The starting design is a helical minibinder set against SsrA-binding protein from a Myxococcales bacterium.

Target sequence: MSKKAKKSGASNPTVENRRARHNYAIQSDLEAGVALVGSEVKSIRAGQVSLAESYCFFVGDELFLIGARIEPWKPGGGHHNHVPDRRRKLLLHRRELDRLQKATQRDGLFIVPLKLYFKGGRVKILIGIGRSKNQRDKRADVKDRDAKRMIARVLKRGG

Starting binder: MDEIVEGLLSFRKNLASGGKREDLILIMNELQKNPKKYDGKKVKKVIEAIKKEDKKKLDESNKRFIRMMLEIFEDILKVIEKKEKE

Co-folded model of the target and the binder:
């Protein structure tokens, strides 16, 4: 198979995040919308997007796609282009957001994008909720784990 | 001050040794869950120290990740500072 993968030739490509499925044990998934600008949609149609090493992260009560890169749309010039790796708001029902927030804050689960695709002419993203599969190699290196806890203690109010 | 320096060294060592981005994500989630537990001045000092840290040894993907996380860290700081003024 040449480099003619979906991202280079299809009018409505699907972009998979293979690393997410390798790195996380996905317990559930759901479809979200993504707040995009026109130049971003054009770049996605051309397959010029990467979800590798991206995450979904709450800031306050809103969920954002972090670290996804959408290449600038070169025919659009500078006036209508986007910042390639800006954070992008994910669009979900409030009930779904509440569930996801509990999963991340109470259960220590992670939210990662699994794939990005078009549905009814709009860009959608399938997000997965799961636990990290990473075996900390010797992170049996207790210092690194204790350091993480120490950062949280250092930041606490009251000393 | 010694605790802040230790926090910075631990953060840097975590990323430089191939530590997981998940650990930073979990810290950020904790800060948002319980903002009243945390001192905005201390959070601000950690943010500034991360900004000043030499990141030449990090690959471009980790540099991007830190930049994105710092933006979120700044937003969390604003929430904590707002709670302090109440």
């Amino acid at each position: 198979m040449s480099k003619k993968a979906k991202k280079s030739g299809a009018s409505n490509p699907t972009v998979e995040n293979r690393r997410a499925r390798h790195n996380y044990a996905i317990q559930s998934d759901l479809e979200a919308g993504v707040a995009l600008v026109g130049s971003e949609v054009k770049s996605i149609r051309a397959g010029q997007v990467s979800l590798a090493e991206s995450y979904c992260f709450f800031v306050g009560d809103e969920l954002f796609l972090i670290g996804a890169r959408i290449e600038p749309w070169k025919p659009g010039g500078g006036h209508h282009n986007h910042v390639p790796d800006r954070r992008r708001k994910l669009l979900l029902h409030r009930r779904e957001l509440d569930r996801l927030q509990k999963a991340t804050q109470r259960d220590g689960l992670f939210i990662v994008p699994l794939k990005l695709y078009f549905k009814g002419g709009r860009v959608k993203i399938l997000i997965g909720i799961g636990r990290s599969k990473n075996q900390r190699d010797k992170r049996a290196d207790v210092k690194d784990r204790d350091a993480k806890r120490m950062i949280a203690r250092v930041l606490k109010r009251g000393g | 001050m010694d605790e802040i320096v230790e926090g910075l060294l631990s953060f840097r060592k975590n990323l430089a040794s191939g530590g997981k981005r998940e650990d930073l994500i979990l810290i950020m989630n904790e800060l948002q869950k319980n903002p009243k537990k945390y001192d905005g001045k201390k959070v601000k000092k950690v943010i500034e120290a991360i900004k000043k840290e030499d990141k030449k040894k990090l690959d471009e993907s980790n540099k991007r990740f830190i930049r994105m996380m710092l933006e979120i860290f700044e937003d969390i700081l604003k929430v904590i500072e707002k709670k302090e003024k109440e």

Binder helices 2 and 4 cover the target strands bearing Y55, F57, V59, I66 and F110. Helices 1 and 3 and the loop after helix 2 meet the target's C-terminal stretch, around I151 to R157. The structures here are computed, so every effect on binding is a prediction rather than a measurement. Each trial makes replacements in the incumbent, the best design so far, and is compared with it. Residues are the binder's unless marked as the target's.

Problem: What does Q32E+K36M do to the starting design?

Solution: It is predicted to weaken binding. On helix 2, Q32 hydrogen-bonds to the target backbone at F58 and G60; E32 keeps only the G60 bond. Glutamate lacks the amide's donor group, which may explain this. In the loop, position 36 also loses its backbone bond to target R157.

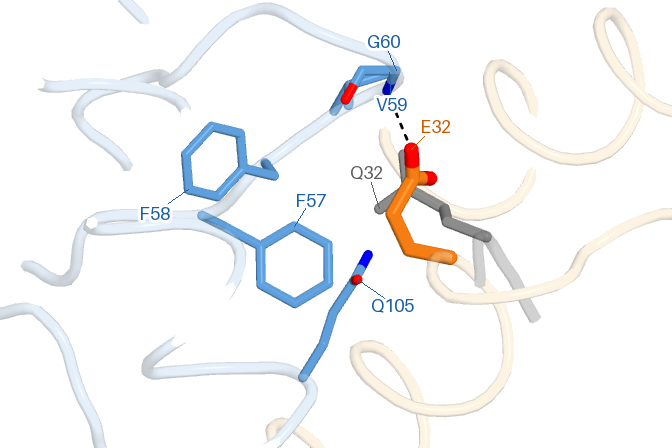
Q32E beside target F57 to G60 and Q105, with the old side chain gray, the new one orange and target residues blue. The close-ups each come from a single predicted structure, whose polar contacts are dashed; the discussion ignores those that don't recur across predictions.

Problem: How does E6M+R67H compare?

Solution: Predicted binding is about the same, so the incumbent stays. Position 6 on helix 1 only grazes target M150 either way. H67 on helix 4 gives up a salt bridge to target D85, suggesting that this bridge contributes little.

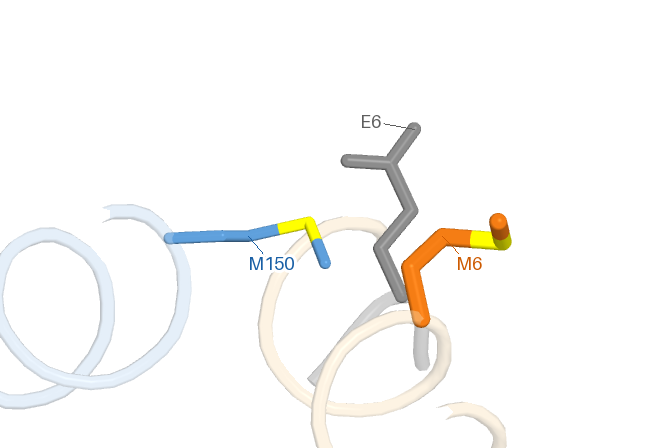
E6M near target M150.

Problem: What follows from K13S+F65L?

Solution: The model sees no real change in binding, and neither replacement is kept. S13 removes a positive charge near target K143, while the smaller L65 loses phenylalanine's packing against target Y55. The binder shifts, and relieved repulsion may offset lost packing.

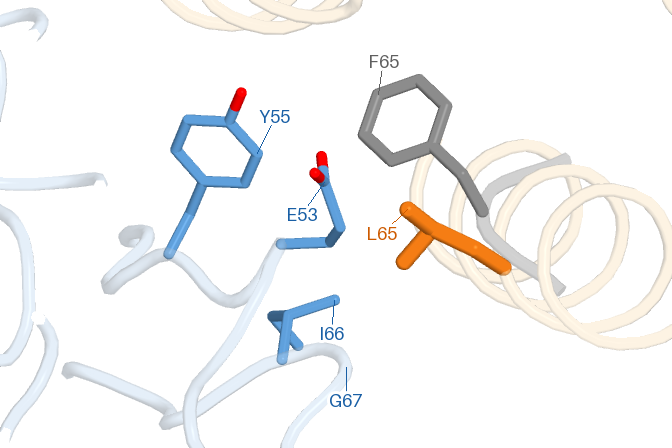
F65L among target E53, Y55, I66 and G67.

Problem: What is the effect of Y38M+D75N?

Solution: This pair is predicted to impair binding. Loop residue Y38 rests on target L155 and K156, with a backbone bond to target R157; in the shifted pose, M38 reaches target V154 instead. On helix 4, neutral N75 cannot keep the salt bridge to target R87. Either loss could matter.

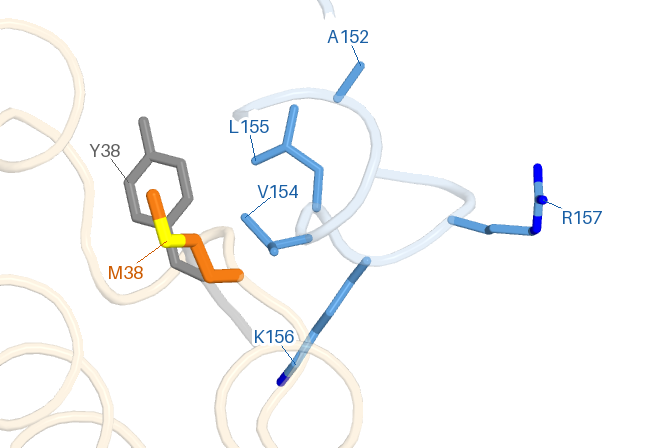
Y38M beside target A152 and V154 to R157.

Problem: How does S17E+E22P fare?

Solution: The variant is predicted to bind worse. Loop position 17 makes no lasting contact either way. P22 on helix 2 still touches target F110 but loses glutamate's hydrogen bond to target Y24, and the binder moves. Proline may also strain the helix.

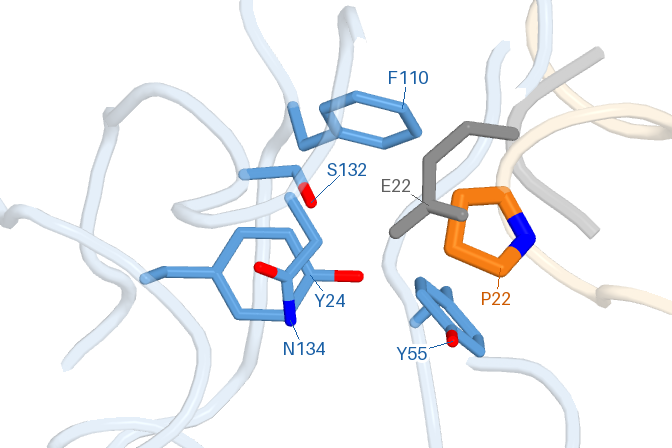
E22P near target Y24, Y55, F110 and S132.

Problem: What happens with S10A+I27V?

Solution: Binding is predicted to be essentially unchanged, and the incumbent remains. A10 on helix 1 leaves target A147, while the shorter V27 on helix 2 keeps target K148 but loses I151. These contacts appear dispensable.

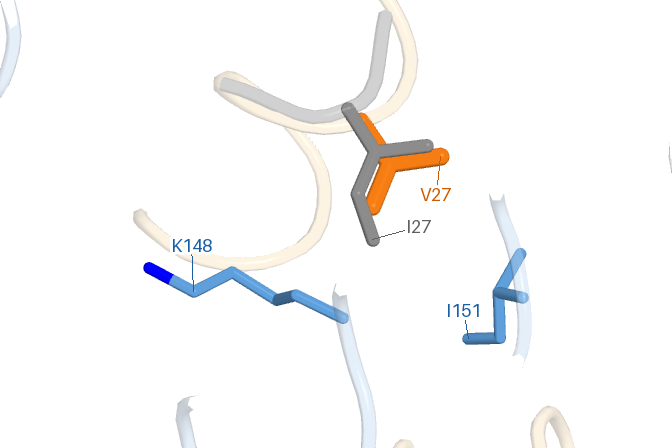
I27V beside target K148 and I151.

Problem: What comes of G18R+V79I?

Solution: The pair is predicted to improve binding and becomes the incumbent. G18 on helix 2 has no side chain to offer, whereas R18 lies against target N23 and Y24 and hydrogen-bonds to target S132, as E22 now does too. I79 on helix 4 merely brushes target G60. Arginine's reach and polar tip are the likelier explanation, though the two replacements are not tested apart.

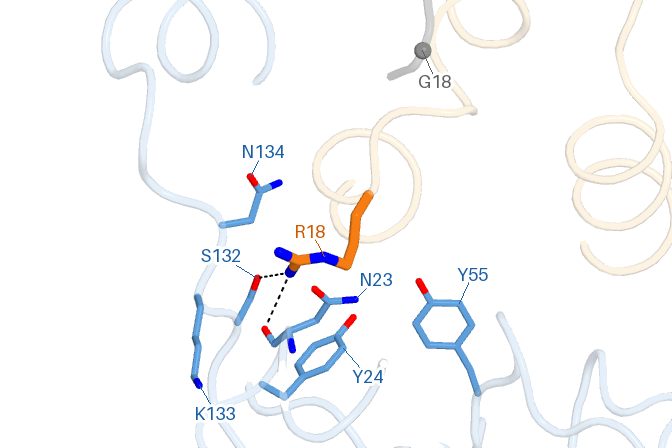
G18R near target N23, Y24 and S132, with the old binder laid onto the new pose.

Problem: What does G19N+K41E do to this incumbent?

Solution: Predicted binding holds level, so the pair is not adopted. N19 on helix 2 adds a hydrogen bond to target N134 and packing against target R136, while position 41 on helix 3 stays out of contact. The contacts do not explain the lack of gain.

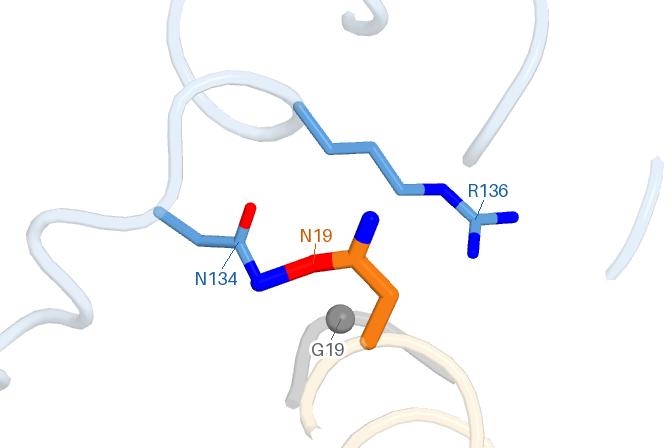
G19N beside target N134 and R136.

Problem: How does Y38K+R64S compare?

Solution: By the model, this design is less likely to bind. K38 loses tyrosine's contacts with target L155 and R157, perhaps because lysine suits that basic stretch poorly. On helix 4, S64 trades a hydrogen bond to the target's G67 backbone for one to target D85. The binder shifts, and S61 loses its bond to target E53.

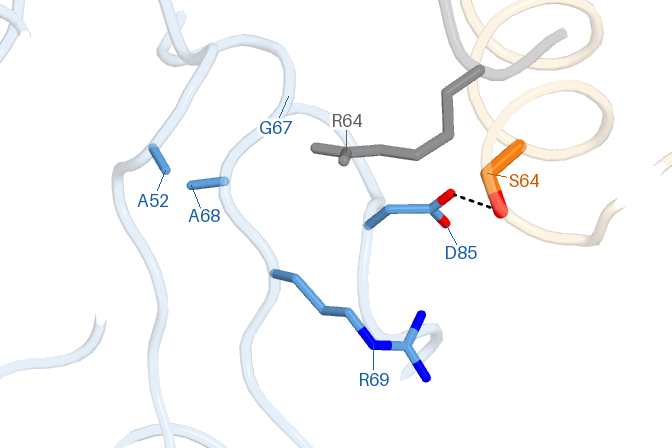
R64S near target G67, R69 and D85.

Problem: What is the effect of E3I+I72S?

Solution: It is predicted to strengthen binding, and both replacements carry forward. Position 3 on helix 1 has no steady contact before or after. On helix 4, I72 sits against target F57, V59 and I66; S72 keeps F57 and hydrogen-bonds to target R87. As the pose shifts, M69 reaches target F57 and I76 reaches target V59. A smaller side chain may let the helix settle better, although E3I could contribute.

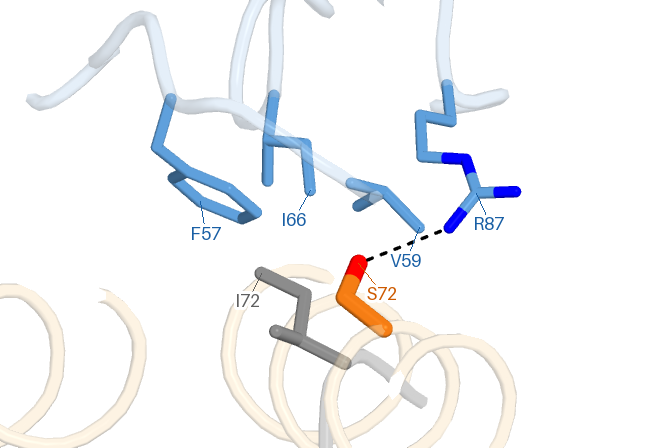
I72S among target F57, V59, I66 and R87.

Problem: What follows from E6D+E22F?

Solution: The design is predicted to bind far worse. The shorter D6 loses the contact E6 now makes with target I151. F22 still lies against target Y24 and F110, but its ring cannot make glutamate's hydrogen bonds to target Y24 and S132, and the binder shifts. Packing alone seems insufficient here.

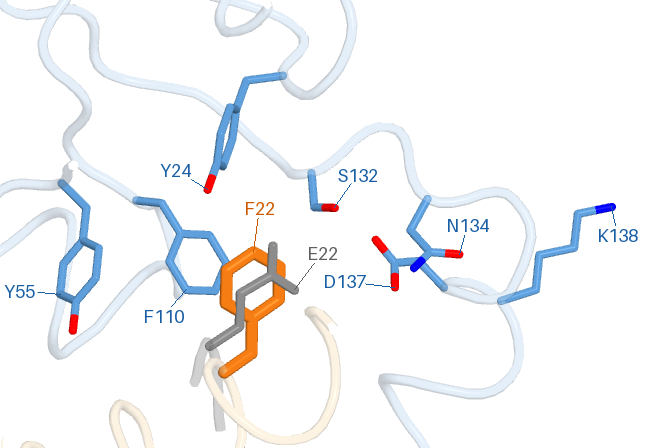
E22F near target Y24, F110 and S132.

Problem: How does E22R+I25E fare?

Solution: A large drop in binding is predicted. R22 bonds to target S132 but loses target Y24, and R18 leaves target N23 as the pose changes. On helix 2, I25 nestles among target Y55, F57 and F110; E25 loses Y55 and puts a charge against the remaining rings, which is probably costly.

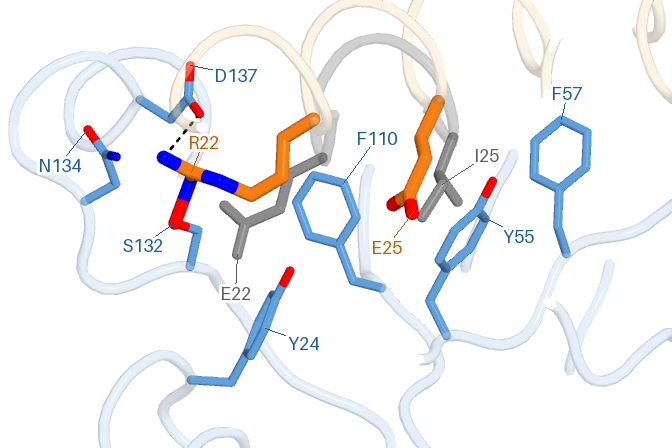
E22R+I25E against target Y24, Y55, F57, F110 and S132.

Problem: What happens with S10D+D23K?

Solution: The variant is predicted to bind more weakly. Neither original residue holds a steady contact in the incumbent; D10 adds none, and K23 on helix 2 only skims target A147. The binder moves, taking I76 and I79 off target V59, but the local contacts do not reveal why.

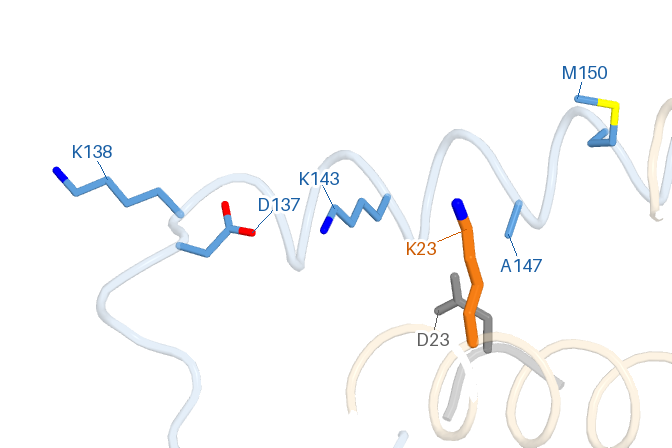
D23K near target K138, K143 and A147.

Problem: What comes of M1F+R18Q?

Solution: This pair is predicted to weaken binding sharply. At the N-terminus, F1 gains packing on target V154. Q18 bonds to target Y24 but loses arginine's hold on target N23 and S132, while I76 and I79 slip off target V59. Glutamine may be too short to anchor the pose.

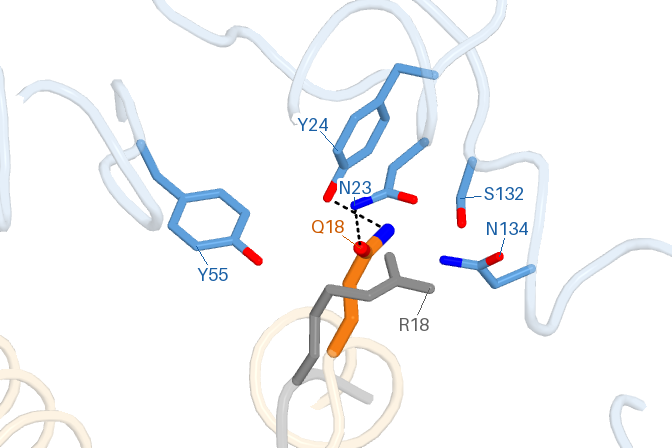
R18Q near target N23, Y24 and S132.

Problem: What does I25E+D75E do?

Solution: The model makes binding less likely. E25 again loses target Y55, and E75 touches target R87 without aspartate's salt bridge. In the altered pose, E22 loses its bond to target S132 and F65 leaves target Y55. A charge amid the aromatic rings is again a plausible cause.

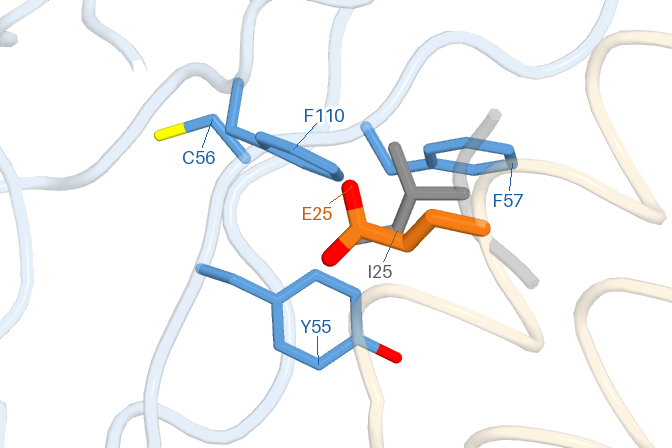
I25E against target Y55, F57 and F110.

Problem: How does E22N+L26Y compare?

Solution: It is predicted to impair binding greatly. The shorter, neutral N22 keeps the bond to target Y24 but loses target S132. On helix 2, L26 fits against target G108 and F110, whereas Y26 hardly meets F110 and the binder shifts. Tyrosine may be too bulky there.

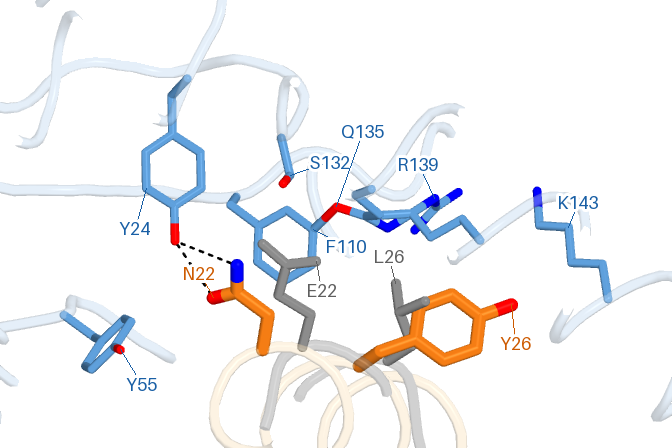
E22N+L26Y near target Y24, F110 and S132.

The best design overall carries E3I+G18R+I72S+V79I. It is predicted to bind far more tightly than the start, with a confidently modeled interface.

Final binder: MDIIVEGLLSFRKNLASRGKREDLILIMNELQKNPKKYDGKKVKKVIEAIKKEDKKKLDESNKRFIRMMLESFEDILKIIEKKEKE

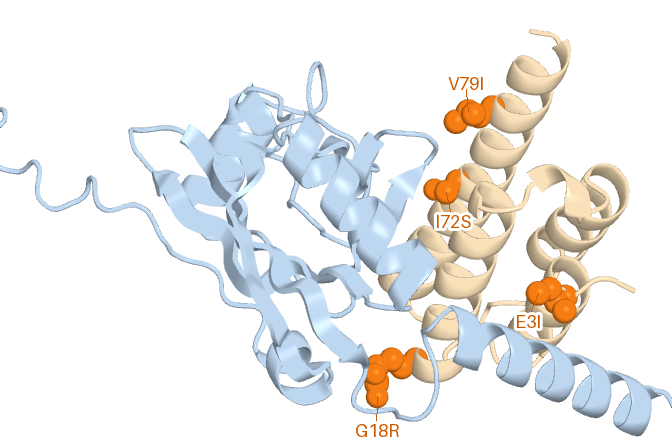
The final complex, with the target pale blue, the binder pale orange and side chains that differ from the start as orange spheres.

The predictions favor a binder whose helices 2 and 4 cover the target's Y55, F57, V59, I66 and F110 with nonpolar side chains: I25, L26 and M28 on one helix, and F65, M68, M69, I76 and I79 on the other. Around that patch they favor well-placed polar groups: a long arginine at 18 reaching target N23 and S132, glutamate at 22 bridging target Y24 and S132, and glutamine at 32 meeting the target backbone. A small serine at 72 and aspartate at 75 suit target R87.

Because replacements come in pairs, individual roles remain inferences. Still, the predictions argue against replacing E22 or Y38, shortening R18, charging position 25, enlarging L26 or disturbing the salt bridge from D75.